# Nanobody variants against a PIN domain-containing protein

Target, a PIN domain-containing protein: MILEHYVLDTATLLALGGHKQVSGLIHVAGRDPTVRLWVPIVCALEAERDRAGIVDYLGILDVLHTLDADYATVHAVAGLHCRGVPFGVGAAVHVTRPTLQRPDGALITTTDPHAYEGLNVPVMDLNQ

Starting binder, a 119-residue nanobody: EVQLVESGGGLVQPGGSLRLSCAASGFTFSSASMSWVRQAPGKGLEWIGRIVIFDYKDYNPSLQSLVTISRDNSKNTLYLQMNSLRAEDTATYYCARRAFTNPYKFTYWGQGTTVTVSS

Residues are numbered sequentially along each chain, not by an antibody scheme. Every structure and every effect on binding described here is computed, not measured.

The site on the target includes a helix (Q21, G24, L25, V28), strand residues such as E4, Y6, V35, L107 and M124, and loops carrying I2, D32, D104 and P122. In the starting binder's CDR1, S31 hydrogen bonds to target D32 and S33 makes a backbone hydrogen bond to E4. CDR2 sets I53, F54 and Y56 against the largely nonpolar surface around target V28 and M124. In CDR3, R97 and R98 form salt bridges with target E4 and D104 respectively, and join binder T107 and Y108 around target I2. Each candidate is built on the working design, the best so far, and compared with it.

1. The replacement is T to R at position 101, in CDR3, where the threonine hydrogen bonds to the backbone of target D104. In predicted binding, this makes the binder superior to the starting design. R101 only grazes target P122, while binder F100 now rests against D104. The gain may come from a resettling of the loop more than from any contact of the arginine itself. This candidate becomes the working design.

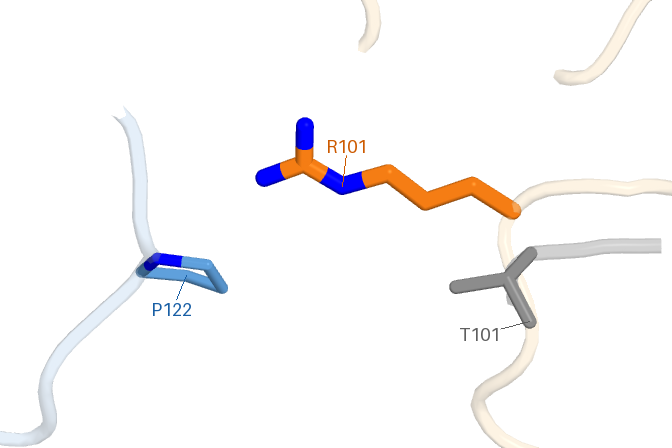
T to R at position 101 near target P122, with the old binder laid onto the new pose, the old side chain in gray, the new one in orange and the target in blue. Each close-up shows one of several predicted models, with close polar atoms joined by dashes; the description keeps to bonds found in a majority of the models.

2. Next is F to L at position 100, the CDR3 residue whose ring lies against target D104. The modelled complex is likely far looser than with the working design. No reliable binding arrangement emerges, so there are no new contacts to read. A branched side chain may fit this part of the loop less well than a flat ring, but that is conjecture. F100 stays.

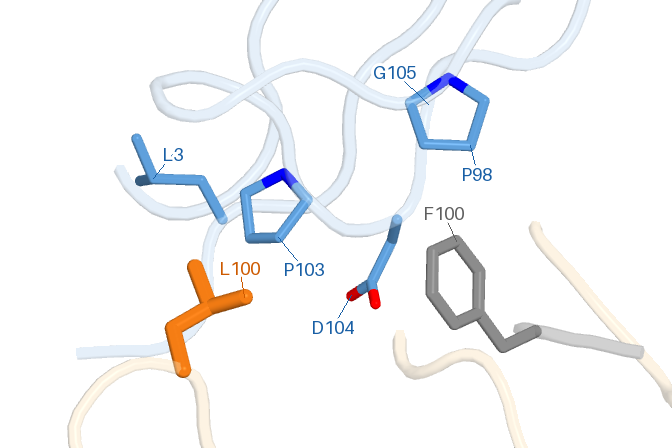
F to L at position 100, with the variant laid onto the earlier design's pose, near target L3, P98, P103, D104 and G105.

3. This candidate has V to F at position 52, in CDR2. The valine makes only glancing contact with target Y6, L107 and M124. Predicted binding is worse than that of the working design, and the binder cannot be placed with confidence. The space among those three side chains is probably too small for a phenyl ring. V52 is kept.

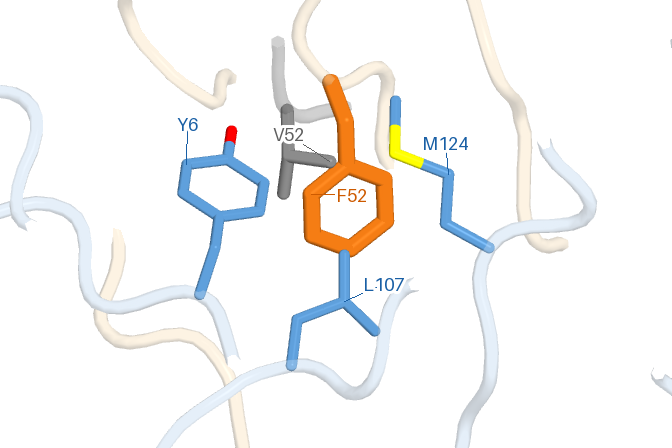
V to F at position 52, with target Y6, L107 and M124.

4. The replacement is F to Y at position 54, where CDR2 meets G24, L25 and V28 of the target helix. By prediction, it leaves the binder far inferior to the working design, with no well-defined complex. The only addition is a hydroxyl, which presumably either crowds the helix or gives up water without finding a hydrogen-bond partner. The tyrosine is not carried forward.

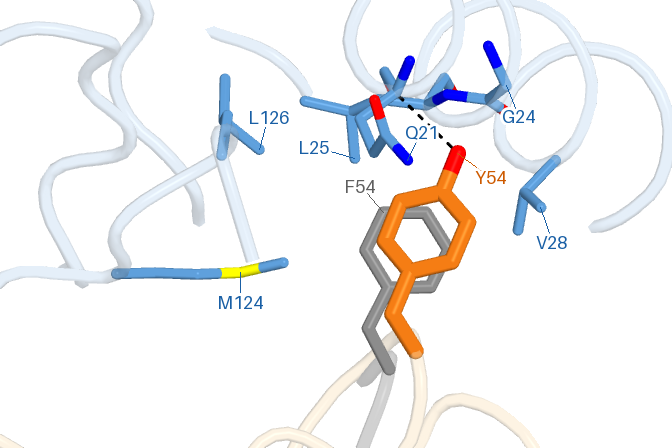
F to Y at position 54, with target Q21, G24, L25, V28 and M124.

5. Here the change is S to N at position 33, in CDR1. The serine holds target E4 through both a backbone and a side-chain hydrogen bond. The complex is expected to be far looser than with the working design, and its geometry is uncertain. Asparagine can also donate hydrogen bonds, but its larger amide probably does not fit where the chains approach so closely. S33 remains.

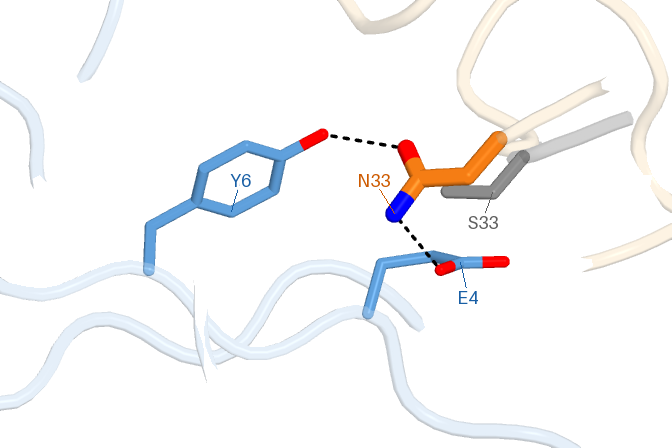
S to N at position 33, beside target E4 and Y6.

6. This candidate carries S to R at position 31, the CDR1 serine that hydrogen bonds to target D32. Computed binding is far worse than that of the working design, and no dependable pose is found. Although arginine complements the charge of aspartate, it is likely too long for a partner already within reach of a serine. S31 is retained.

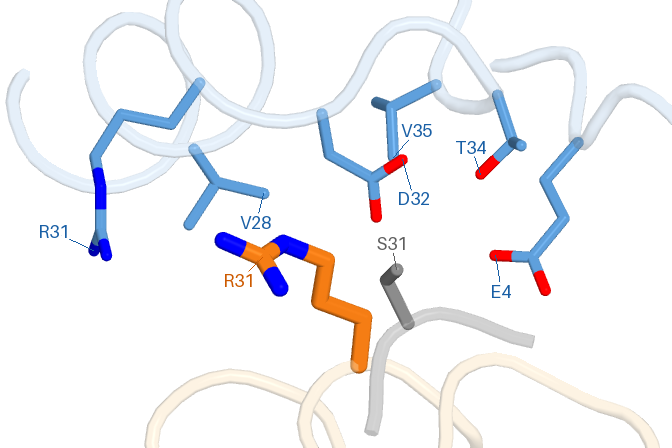
S to R at binder position 31, with target E4, V28, R31, D32, T34 and V35.

7. The replacement is F to R at position 100, exchanging the ring that lies on target D104 for a positive charge. In predicted binding, it makes the binder inferior to the working design. The placement is too uncertain to show whether a salt bridge forms. A nearby acid seems insufficient to make a long, charged side chain fit here. The working design is unchanged.

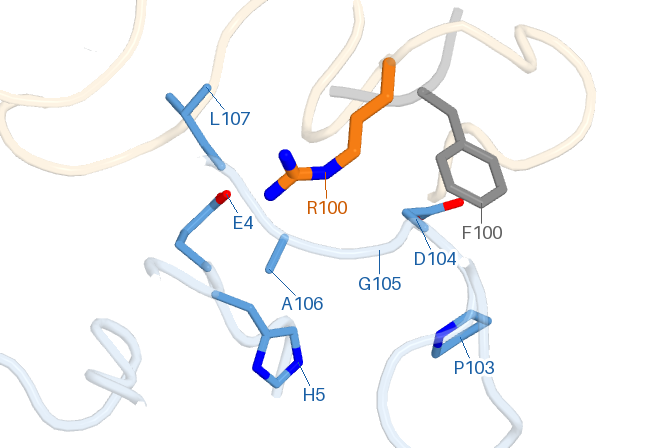
F to R at position 100, with target E4, H5 and P103 through L107.

8. Next is F to L at position 54, whose ring covers target G24, L25 and V28. The modelled complex is likely tighter than with the working design. L54 keeps G24 and L25, gives up V28, and reaches Q21 and M124. Elsewhere, binder Y56 shifts from target V123 to D125, and binder F100 leaves D104. A smaller, wholly nonpolar side chain may settle more easily between the helix and M124. L54 is carried forward.

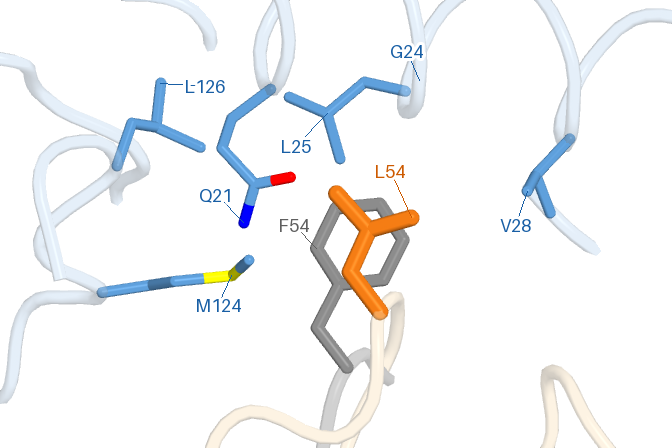
F to L at position 54, with target Q21, G24, L25, V28 and M124.

9. This candidate has I to L at position 53, in CDR2. The isoleucine makes a backbone hydrogen bond to target Y6 and nests among Y6, L25, V28, V35 and M124. Predicted binding is worse than that of the working design. L53 keeps the hydrogen bond and most of the packing but loses M124, and binder L54 loses Q21. Since the two side chains are isomers, the pocket probably selects for the position of the branch. I53 stays.

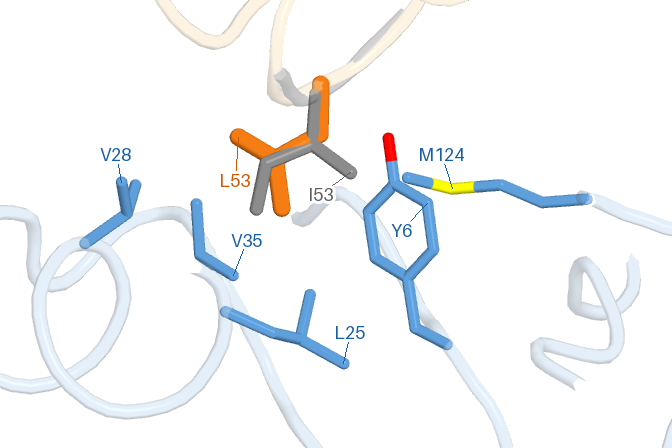
I to L at position 53, among target Y6, L25, V28, V35 and M124.

10. Two replacements come together: S to R at position 31 and Y to I at position 56. S31 hydrogen bonds to target D32, and Y56, in CDR2, lies over M124 and D125. The pair is predicted to make the binder far inferior to the working design, with no trustworthy pose. Arginine at 31 was very costly alone in candidate 6 and could explain this, so the isoleucine cannot be judged separately. Neither is kept.

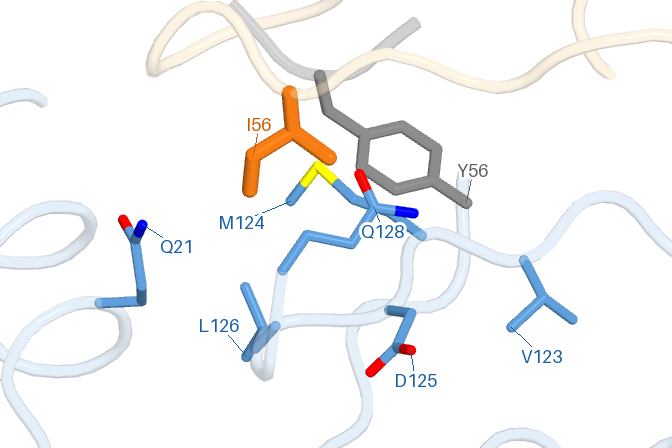
Y to I at position 56, with target Q21, V123 through L126, and Q128.

11. The change is A to V at position 32, a CDR1 residue that just brushes target E4. The computed complex is likely looser than with the working design. V32 still only brushes E4, and binder S31 gains packing against target D32, but the salt bridge from binder R97 to E4 is lost. The added bulk seems to disturb a useful charge pair for little return. A32 remains.

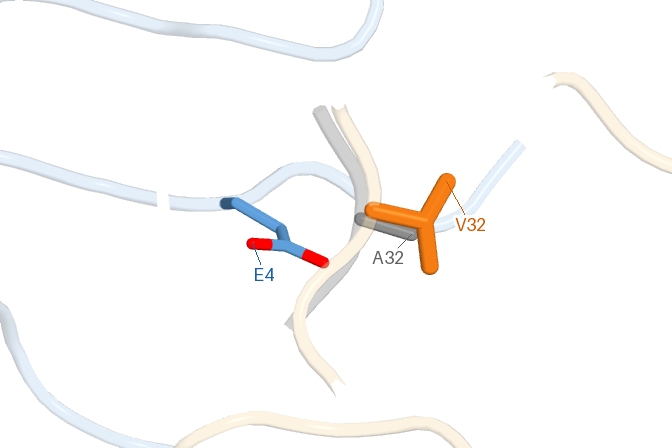
A to V at position 32, beside target E4.

12. This candidate carries Y to R at position 56, where the ring rests on target M124 and D125. Binding is expected to be worse than that of the working design. R56 contacts M124 and Q128 and hydrogen bonds to the backbone of D125, while binder L54 loses Q21. The new contacts perhaps fail to repay the loss of the ring and the cost of ordering a flexible side chain. Y56 is retained.

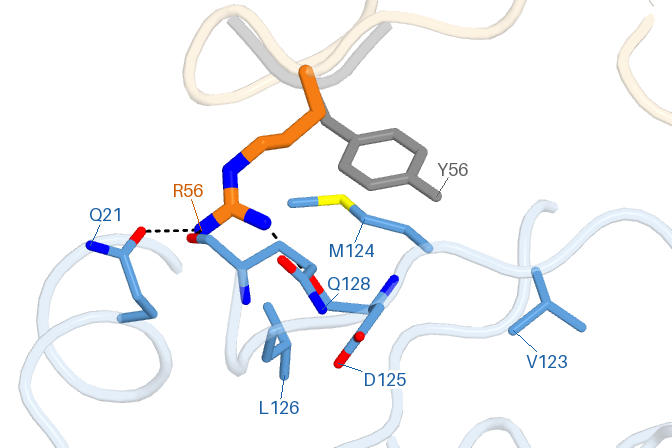
Y to R at position 56, with target Q21, V123 through L126, and Q128.

13. The replacement is F to G at position 100. In the current working design, this ring sits against target H5, Y6, A106 and L107. In predicted binding, removing it makes the binder superior to the working design. G100 has no consistent contact with the target, and binder Y56 loses D125, so the contacts do not explain the gain. Glycine may allow a loop shape that phenylalanine, leucine and arginine all disfavor. G100 is carried forward.

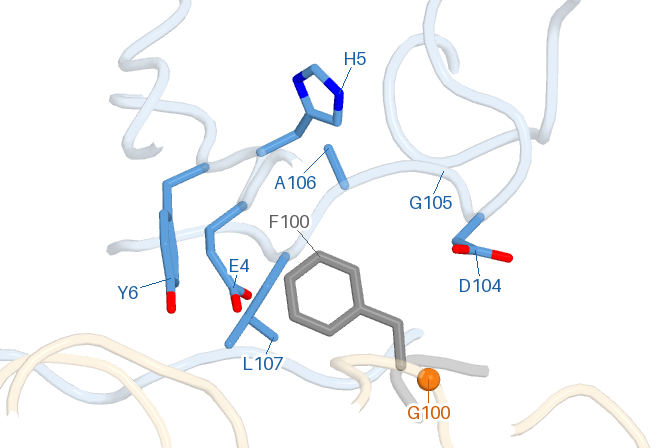
F to G at position 100, with target E4 through Y6 and D104 through L107.

14. Next is R to T at position 101, restoring the starting residue where the arginine now leans on target P122. The modelled complex is likely about as tight as with the working design. T101 makes no lasting target contact. This suggests that the P122 contact is worth little, and that the earlier advantage of arginine depended on its surroundings, perhaps on F100. The working design keeps R101.

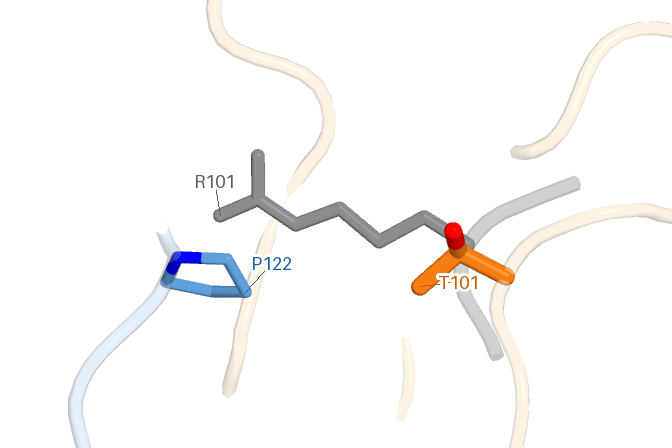
R to T at position 101, near target P122.

15. This candidate has L to H at position 54, where the leucine touches target Q21, G24, L25 and M124. Computed binding is far worse than that of the working design, and the binder finds no convincing placement. Like tyrosine, histidine brings polar atoms on a rigid ring, which this mostly nonpolar patch probably cannot accommodate. L54 stays.

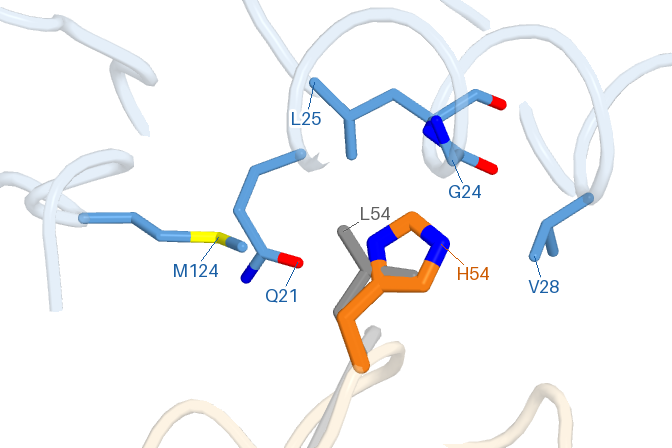
L to H at position 54, with the variant laid onto the earlier design's pose, near target Q21, G24, L25, V28 and M124.

16. Two CDR3 replacements are combined: R to N at position 98 and R to G at position 101. R98 packs against target D104 and forms a salt bridge with it, and R101 contacts P122. Together they are predicted to make the binder far superior to the working design. N98 only grazes target I2, and G101 skims D104 through L107 and P122. Binder A99 and K105 now pack against D104, while binder Y56 regains D125 and loses a hydrogen bond to the backbone of V123. Shedding two long side chains plausibly lets the loop lie closer to the target, though neither replacement can be credited alone. Both are carried forward.

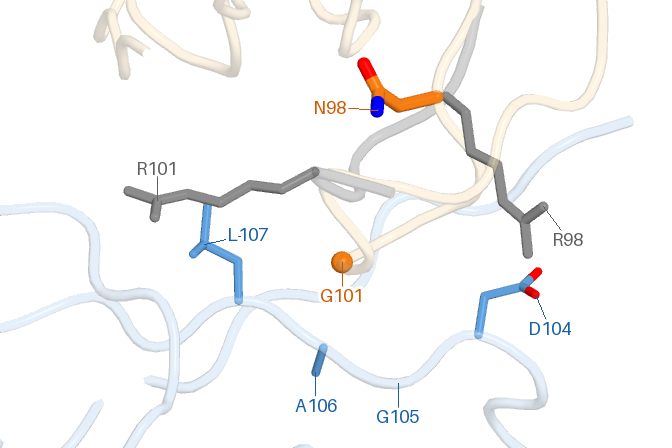
R to N at position 98 and R to G at position 101, with the old binder laid onto the new pose, near target D104 through L107.

17. This candidate pairs L to Y at position 54 with G to Y at position 100. L54 sits against target Q21, G24, L25 and M124, and G100 lightly touches I2, L3, E4 and D104. The complex is expected to be far looser than with the working design, and no reliable structure emerges. Tyrosine at 54 was already very unfavorable in candidate 4. A ring at 100 may also obstruct the loop, but its share is not isolated. Neither is kept.

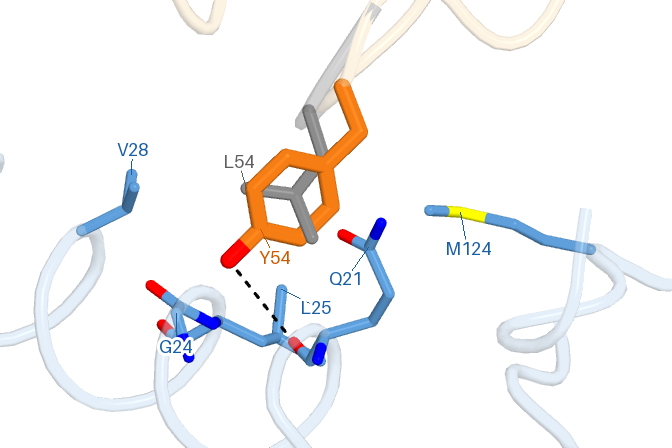
L to Y at position 54, with target Q21, G24, L25, V28 and M124.

The best design of the series is candidate 16, whose predicted binding is far better than that of the start and whose interface is modelled with confidence. It differs from the start by F to L at position 54, R to N at 98, F to G at 100 and T to G at 101.

Final binder: EVQLVESGGGLVQPGGSLRLSCAASGFTFSSASMSWVRQAPGKGLEWIGRIVILDYKDYNPSLQSLVTISRDNSKNTLYLQMNSLRAEDTATYYCARNAGGNPYKFTYWGQGTTVTVSS

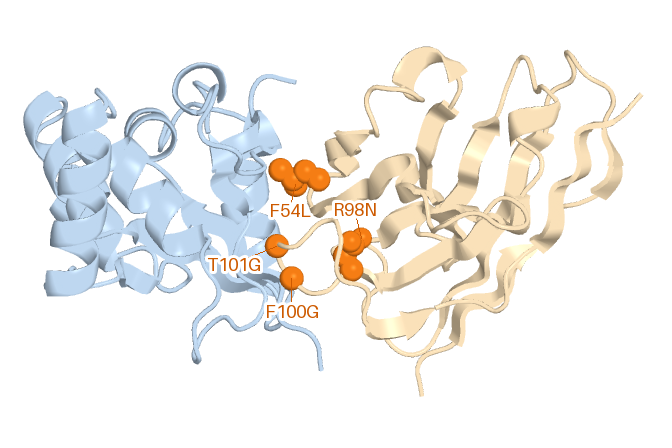
The whole final complex, with the target in pale blue, the binder in pale orange and the side chains that differ from the start as orange spheres.

Against this target, the predictions favor a closely fitted hydrophobic CDR2. Binder I53 fills the pocket formed by target Y6, L25, V28, V35 and M124, where even leucine does less well. Beside it they favor a compact V52 against target L107, a nonpolar L54 between the helix and M124, and an aromatic Y56 over M124 and D125. They disfavor phenylalanine at 52, polar rings at 54 and arginine at 56.

In CDR1, the predictions favor small residues: S31 and S33 to hydrogen bond with target D32 and E4, and alanine between them. Each larger side chain tried there lowers predicted binding, even one with a complementary charge.

In CDR3, the favored arrangement has binder R97 and K105 forming salt bridges with target E4 and D104. Binder R97, T107 and Y108 gather around target I2, A99 rests on D104, and binder P103 meets target P122. Within that loop, the predictions favor glycine at 100 and, as a pair, asparagine at 98 with glycine at 101. They disfavor leucine or arginine at 100, and suggest that room for the loop to settle matters more than extra positive charge near the target's acids.